The starting design is a 93-residue minibinder modelled against the molybdopterin synthase sulfur carrier subunit from unclassified Gammaproteobacteria. Every structure and binding outcome described here is a computational prediction, not a measurement.

Target sequence: MIKLVFFASLREELGCGSLEIEFNQPLRLSALIKQLEKKKGNHWGKVLASESVKIAINKEIVVNDELLSDGCEVAFLPPVTGG

Starting design: SPKANLSFEERLAMVNSPNGKELIKARIQSFEDVSKQQEAMENFFASLYERDKEAARKLVEITKEIIKELPPKYAETINFLEILVNQYTRLLQ

Folding the sequences together gives this model.
Amino acid sequence: MIKLVFFASLREELGCGSLEIEFNQPLRLSALIKQLEKKKGNHWGKVLASESVKIAINKEIVVNDELLSDGCEVAFLPPVTGG
Amino acid sequence: SPKANLSFEERLAMVNSPNGKELIKARIQSFEDVSKQQEAMENFFASLYERDKEAARKLVEITKEIIKELPPKYAETINFLEILVNQYTRLLQ
């Protein structure tokens, strides 16, 4: 299983704070997002694929299209609204 | 409900206060809306990082201590704060 967590305004935009998905085979972040778009709809794909959304794997921000491991946590964080 | 938008000066004053940890912890626990709490804390880190990196380093250390003290019912908050701590520790290297 992979655990997905959606923080701050993303929780509101998606109507979801967390979700678990089955891990059947090695999966990259980009493929995960496409899978979510297919399963949840185009809105999810647009929101999560935005360049301004930050992604953390096991509490560490990543900038590359990382390969996901079974049992990992993927967190999506919205962009910081500057003051 | 707590004031969502602290000024830079208010944030700086909290971090430098002798009881800053307790003030920040109390603020975290006062939010009813988890999404607003998360936004407030990210803005707290981001605004200090932009204007006063020494204060941002203090907030990192304060937040590490708050994580140890929060009750288990704040598990989602703890998770979010751990991500922020990891992020800003790296940025502040």
């Amino acid at each position: 299983m992979i655990k997905l967590v959606f923080f701050a305004s993303l929780r509101e935009e998606l109507g979801c704070g967390s979700l678990e998905i089955e891990f059947n085979q090695p999966l990259r972040l980009s493929a995960l997002i496409k899978q979510l778009e297919k399963k949840k709809g185009n809105h999810w794909g647009k929101v999560l694929a935005s360049e301004s959304v930050k992604i953390a794997i096991n509490k560490e921000i990543v900038v590359n299209d990382e390969l996901l491991s079974d049992g990992c946590e993927v967190a999506f964080l919205p962009p910081v609204t500057g003051g | 409900s707590p004031k969502a938008n602290l000024s830079f000066e208010e944030r700086l004053a909290m971090v430098n206060s002798p009881n800053g940890k307790e003030l920040i912890k109390a603020r975290i626990q006062s939010f009813e809306d988890v999404s607003k709490q998360q936004e407030a804390m990210e803005n707290f880190f981001a605004s200090l990082y932009e204007r006063d990196k020494e204060a941002a380093r203090k907030l990192v250390e304060i937040t590490k201590e708050i994580i140890k003290e929060l009750p288990p019912k704040y598990a989602e908050t703890i998770n979010f704060l751990e991500i922020l701590v990891n992020q800003y520790t790296r940025l502040l290297q």

The binder rests on the target through two helices. On helix 3, S35 and Q38 hydrogen-bond to the backbone of target A8, E42 pairs with target K54, and A46 leans on target V80. On helix 5, F80 and I83 cover target strand residues F7 and L77. Around them, binder E76, E82 and R90 form salt bridges with target R11, K59 and E60, respectively.

Each candidate is made from the template, meaning the best design so far.

## Candidate 1: N79G

Would you expect N79G, in helix 5, to loosen the binder's hold on the target?

Result: No, the predicted hold is about the same, and the template stays. Glycine gives up hydrogen bonds to target K59 and E73, and binder E82 loses its salt bridge, while binder I83 gains contact with target I61. Either these polar bonds add little or the new packing offsets their loss.

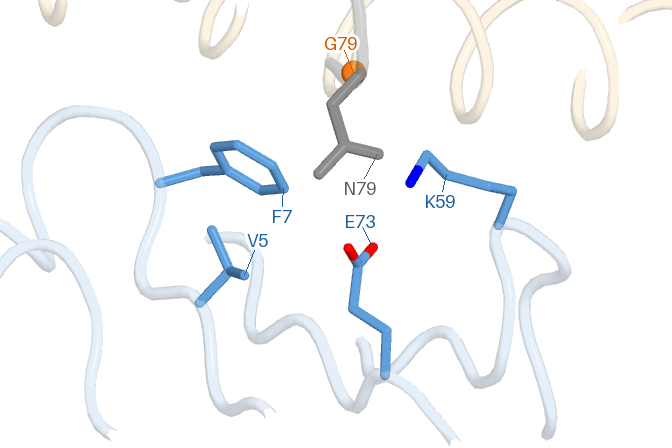
N79G, with the old side chain in gray, the new residue in orange, and target V5, F7, K59 and E73 in blue. Only one of the repeated predictions is pictured each time, with dashes for its possible hydrogen bonds; the text follows the consensus of the predictions, so the two can differ.

## Candidate 2: N86G

Is the N86G variant, edited in helix 5, worse at binding than the template?

Result: No, they are computed to be comparable, and the edit is not kept. A hydrogen bond to the backbone of target K59 disappears, as does the salt bridge from binder R90 to target E60. Neither seems essential here, perhaps because water can satisfy these groups instead.

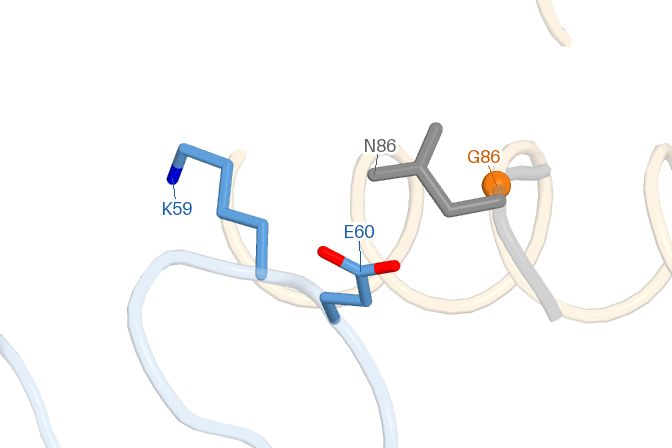
N86G beside target K59 and E60.

## Candidate 3: S35I and F80Y

Do S35I in helix 3 and F80Y in helix 5 hurt or help binding?

Result: They hurt predicted binding and are dropped. Isoleucine lies against target A8, R11 and E12 but lacks serine's hydrogen bond to the A8 backbone. Tyrosine still covers target F7 and L77, bringing a hydroxyl to a nonpolar patch. Either change could be responsible.

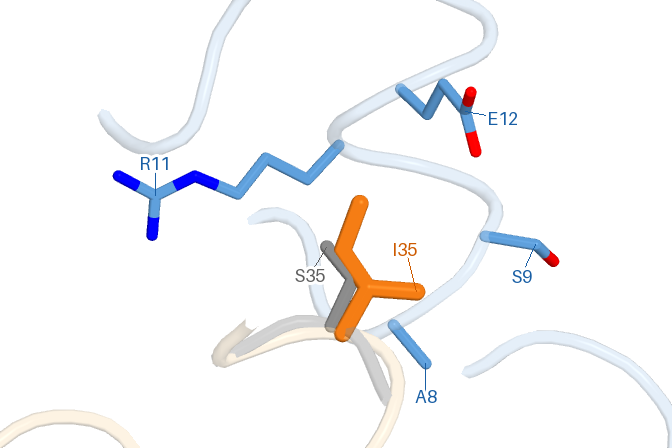
S35I with target A8, S9, R11 and E12.

## Candidate 4: N86Y and R90Y

Is complex formation favoured or disfavoured by N86Y and R90Y, both in helix 5?

Result: It is strongly disfavoured in the prediction, so the template stands. The original residues make polar bonds to the target's K59, E60 and I61 loop. Two bulky rings may fit poorly there, but the variant cannot be placed reliably, so its contacts are unknown.

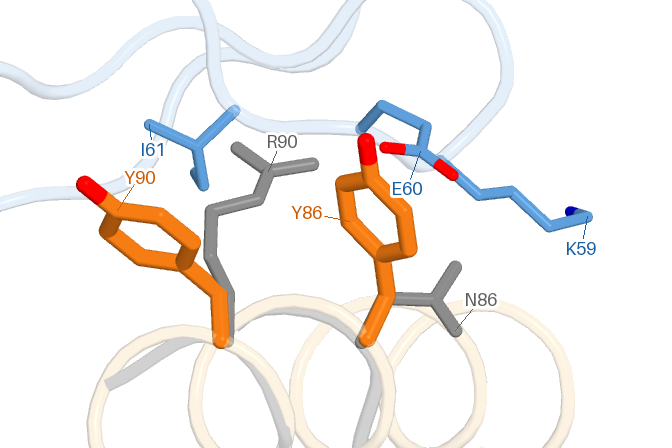
N86Y and R90Y laid onto the template's pose, near target K59, E60 and I61.

## Candidate 5: A46T and I83V

Do A46T in helix 3 and I83V in helix 5 strengthen binding?

Result: Yes, predicted binding is stronger, and this becomes the template. Threonine keeps alanine's contact with target V80. The shorter valine retains target K59 and L77 but no longer reaches F7 or A56, and binder E42 loses its links to target K54 and V80. These contacts do not explain the gain, and neither edit can be credited alone.

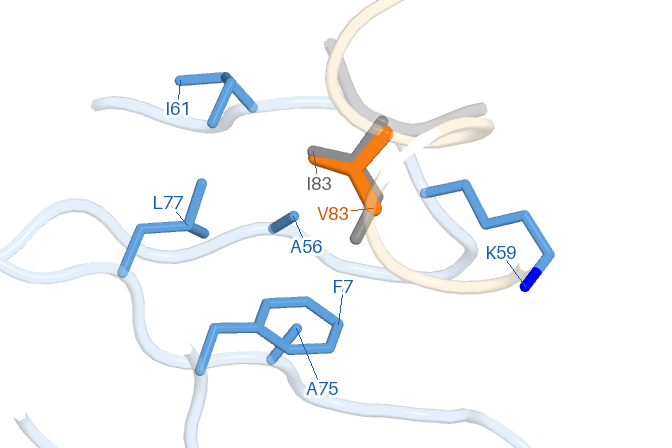
I83V among target F7, A56, K59, I61, A75 and L77.

## Candidate 6: Q38A

Would you expect Q38A, in helix 3, to loosen the binder's hold?

Result: Yes, the modelled hold loosens greatly, and Q38 stays. Glutamine lies against target F7 and A8 and hydrogen-bonds to the A8 backbone. With alanine, no dependable binding arrangement emerges, which suggests that glutamine's reach and amide help anchor this helix.

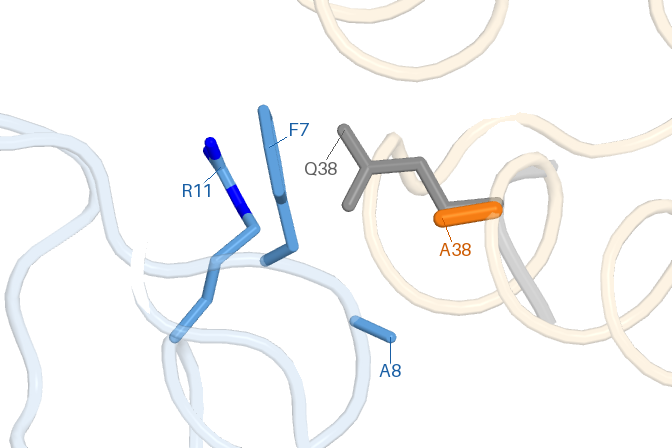
Q38A laid onto the template's pose, with target F7, A8 and R11.

## Candidate 7: N43Q and E82D

Is the variant with N43Q in helix 3 and E82D in helix 5 worse at binding than the template?

Result: Yes, it is predicted to be far worse and is discarded. Glutamine loses the hydrogen bond that asparagine makes to the backbone of target G82, while aspartate keeps the salt bridge to target K59. Binder S35 loses its bond to target A8 and binder F80 leaves target L77, although binder V83 gains target F7. Two conservative edits together appear to disturb the wider fit.

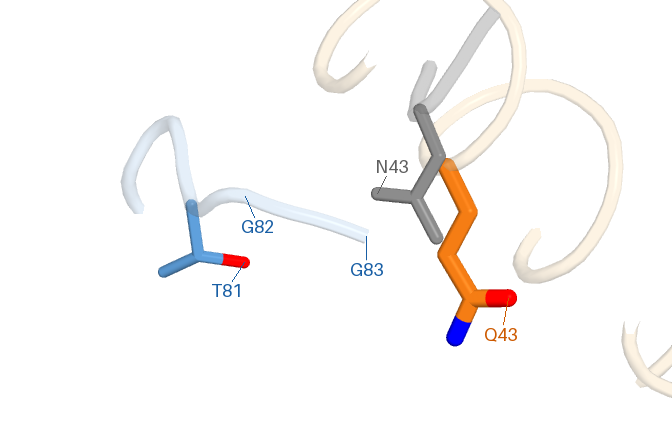
N43Q beside target T81, G82 and G83.

## Candidate 8: Q38V and N86Q

Do Q38V and N86Q, one on each contact helix, hurt or help binding?

Result: They hurt predicted binding badly, and neither is kept. In the template, binder Q38 bonds to target A8, and binder N86 to target K59 and E60. The variant's position is too uncertain for contacts to be read. Given Q38A, losing Q38 is the likelier cause, though N86Q may contribute.

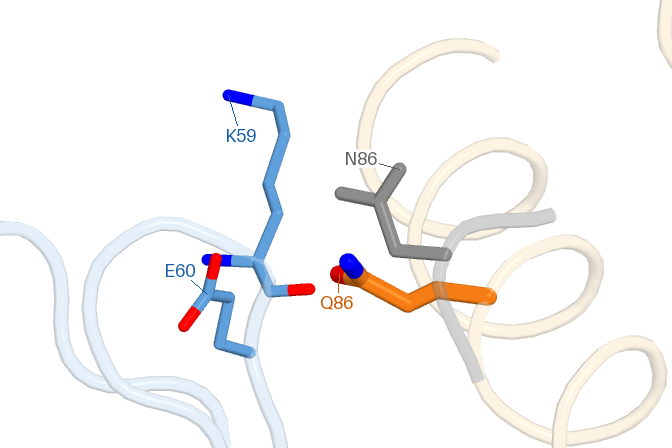
N86Q with target K59 and E60.

## Candidate 9: F80M and V83G

Is complex formation favoured or disfavoured by F80M and V83G in helix 5?

Result: It is computed to be heavily disfavoured, and the template is unchanged. Binder F80 and V83 together cover target F7, K59 and L77, whereas the variant finds no convincing placement. Removing a ring and a side chain probably hollows out the nonpolar centre, and glycine may also weaken the helix.

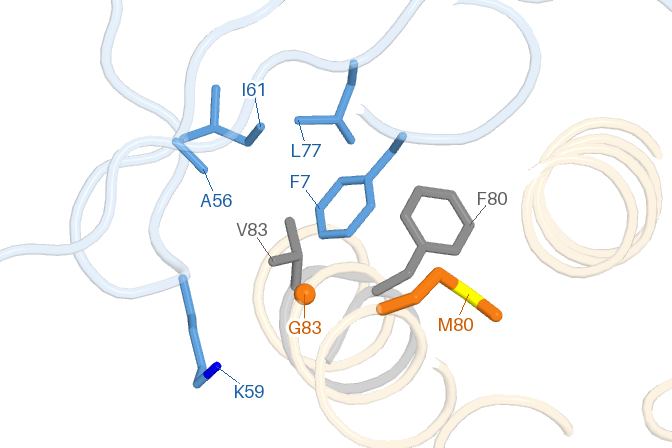
F80M and V83G laid onto the template's pose, facing target F7, A56, K59, I61 and L77.

## Candidate 10: D33Q and N79L

Do the loop edit D33Q and the helix 5 edit N79L strengthen binding?

Result: No, predicted binding gets much weaker, and both are dropped. D33Q removes a negative charge near target E12, while N79L removes the amide that bonds to target K59 and E73. No trustworthy complex results. Since glycine is tolerated at 79, lost bonds alone seem insufficient; leucine's bulk or the loop edit may matter.

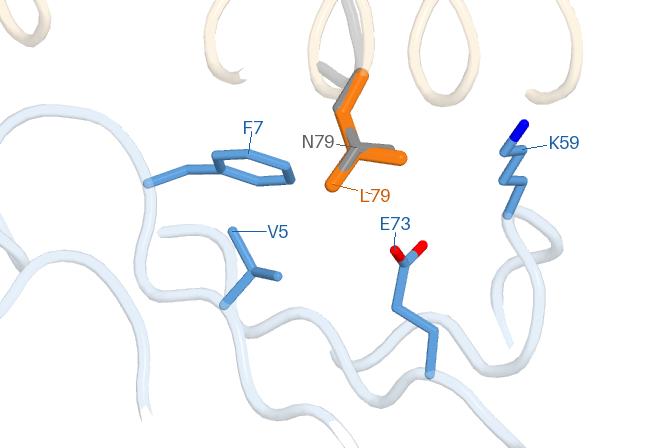
N79L near target V5, F7, K59 and E73.

## Candidate 11: A4S and S35D

Would you expect A4S, in a loop, and S35D, in helix 3, to loosen the hold?

Result: Yes, it loosens in the model, so the template stays. Binder position 4 has no lasting target contact in either form. Aspartate at 35 loses the hydrogen bond to the backbone of target A8 and puts a negative charge beside target E12, making it the more plausible cause.

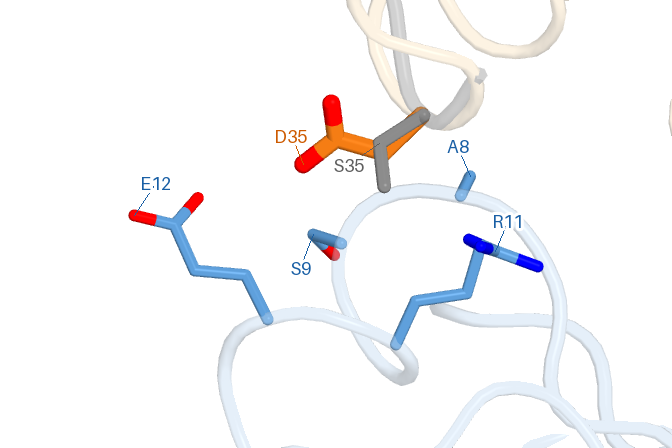
S35D beside target A8, S9, R11 and E12.

## Candidate 12: D33R and Q87V

Is the variant with D33R in a loop and Q87V in helix 5 worse at binding than the template?

Result: Yes, it is predicted to be worse and is set aside. Arginine removes the like-charge pairing with target E12 but finds no steady partner, and valine loses glutamine's contact with target I61. Binder S35 shifts its hydrogen bond from target A8 to E12. New packing against target F7 and T81 apparently fails to compensate.

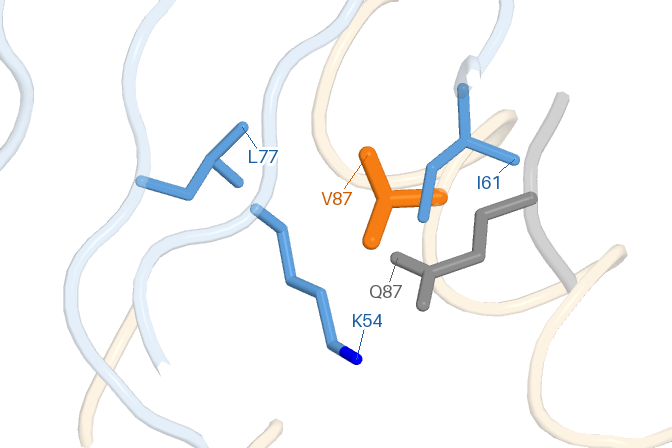
Q87V with target K54, I61 and L77.

## Candidate 13: V83I and Q87M

Do V83I and Q87M, a turn apart on helix 5, hurt or help binding?

Result: They help predicted binding greatly, and this becomes the template. Restored isoleucine regains target F7 and A56, while methionine keeps target I61 and also lies against K54. Fuller nonpolar packing plausibly outweighs the hydrogen bonds to the target backbone that binder S35 and N43 lose. The share due to each edit is unknown.

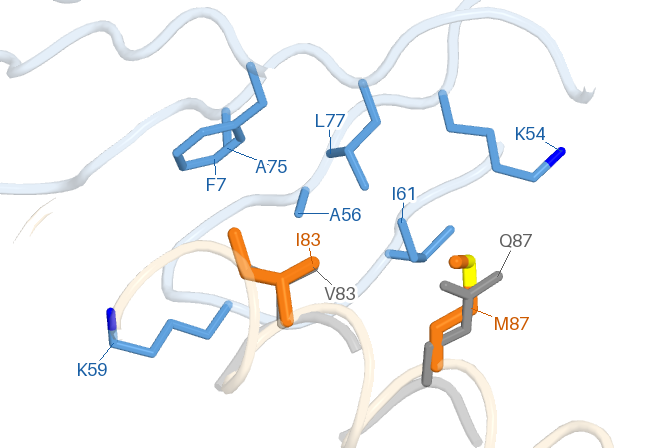
V83I and Q87M among target F7, K54, A56, K59, I61 and L77.

## Candidate 14: T46L

Is complex formation favoured or disfavoured by T46L in helix 3?

Result: It is disfavoured in the prediction, and T46 stays. Both side chains rest on target V80, and binder S35 even recovers its bond to target A8. The contacts do not explain the decline, though leucine may be too large here.

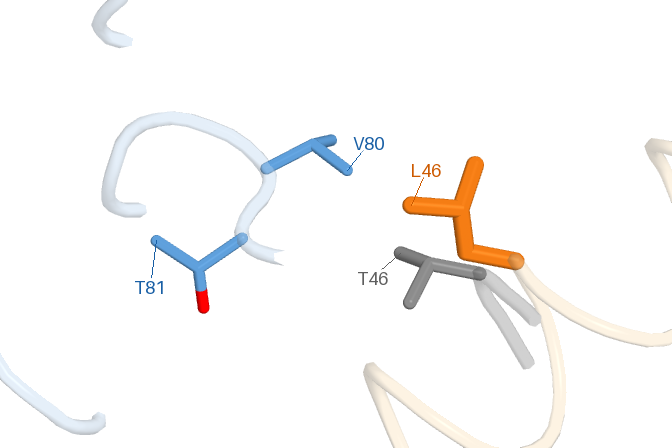
T46L beside target V80 and T81.

## Candidate 15: E76F

Does E76F, in helix 5, strengthen binding?

Result: No, computed binding gets weaker, and E76 is retained. Its salt bridge with target R11 gives way to a ring that only grazes target F7, R11 and S18. Binder R90 also loses its bridge to target E60. The ring seems to bury too little surface to repay these losses.

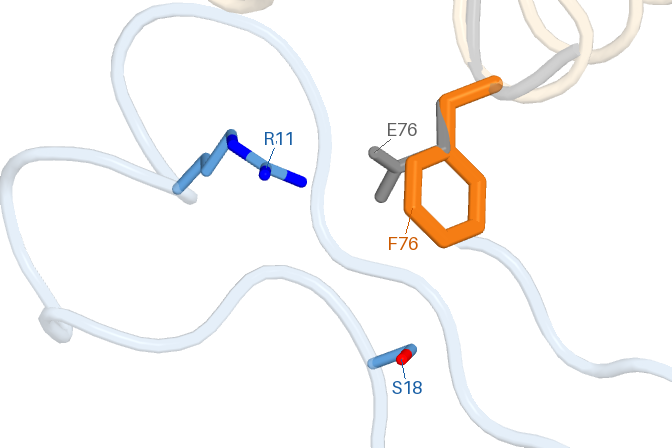
E76F with target R11 and S18.

## Candidate 16: F80W and N86H

Would you expect F80W and N86H, both in helix 5, to loosen the hold?

Result: Yes, the predicted hold loosens sharply, and neither is kept. In the template, binder F80 sits on target F7 and L77, and binder N86 bonds to target K59 and E60. The larger replacements may crowd these sites, but without a reliable bound structure the cause remains open.

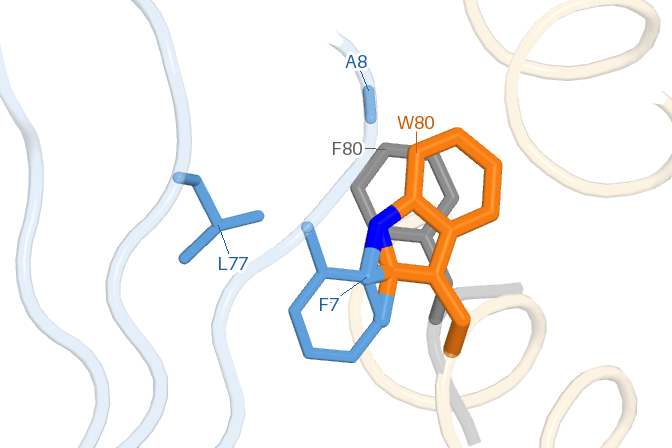
F80W near target F7, A8 and L77.

## Candidate 17: E42Y

Is the E42Y variant, edited in helix 3, worse at binding than the template?

Result: No, it is predicted to be better and is carried forward. In the template, glutamate merely brushes target A8, P78 and P79. Tyrosine settles against target L77 and P78 and hydrogen-bonds to the P78 backbone. This likely outweighs the contact lost between binder Q38 and target F7.

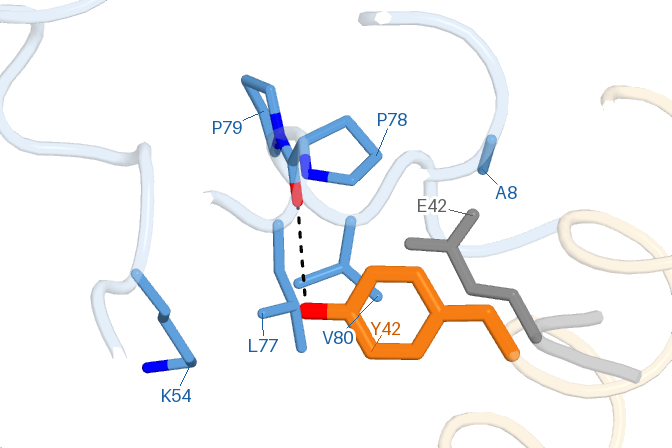
E42Y with target A8, K54, L77, P78, P79 and V80.

## The final design

Candidate 17 is the best overall. It differs from the start by E42Y, A46T and Q87M, and is predicted to bind far better, with a confidently modelled interface.

Final sequence: SPKANLSFEERLAMVNSPNGKELIKARIQSFEDVSKQQEAMYNFFTSLYERDKEAARKLVEITKEIIKELPPKYAETINFLEILVNMYTRLLQ

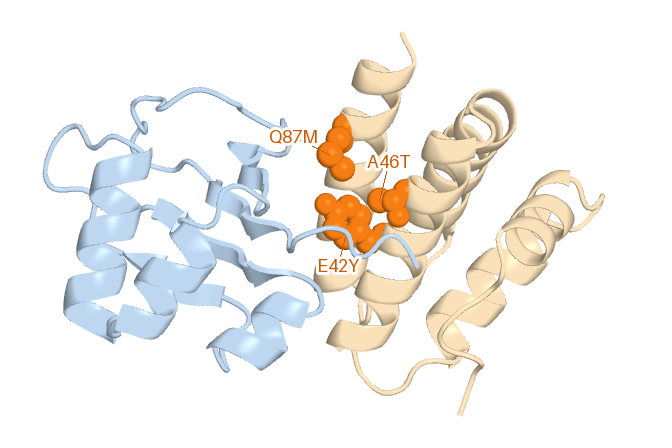
The whole final complex, with the target in pale blue, the binder in pale orange, and side chains that differ from the start as orange spheres.

## What this target wants from a binder

The predictions favour a closely fitted nonpolar centre on helix 5: binder F80 and I83 over target F7, A56 and L77, extended by M87 against target K54 and I61. On helix 3, they favour glutamine at 38 and tyrosine at 42, which combine packing with hydrogen bonds to the backbones of target A8 and P78. Single edits support both choices, as well as glutamate at binder 76 opposite target R11 and threonine over leucine at binder 46.

The predictions disfavour shortening Q38 or replacing E76 with phenylalanine. On the less certain evidence of paired edits, they also favour keeping the binder's small, polar S35, its N43 and its F80, and avoiding an acid at 35 beside target E12. Binder N79 and N86 each tolerate glycine, yet every pair that puts a bulkier residue at either position fares far worse, so modest side chains look safest at this polar rim.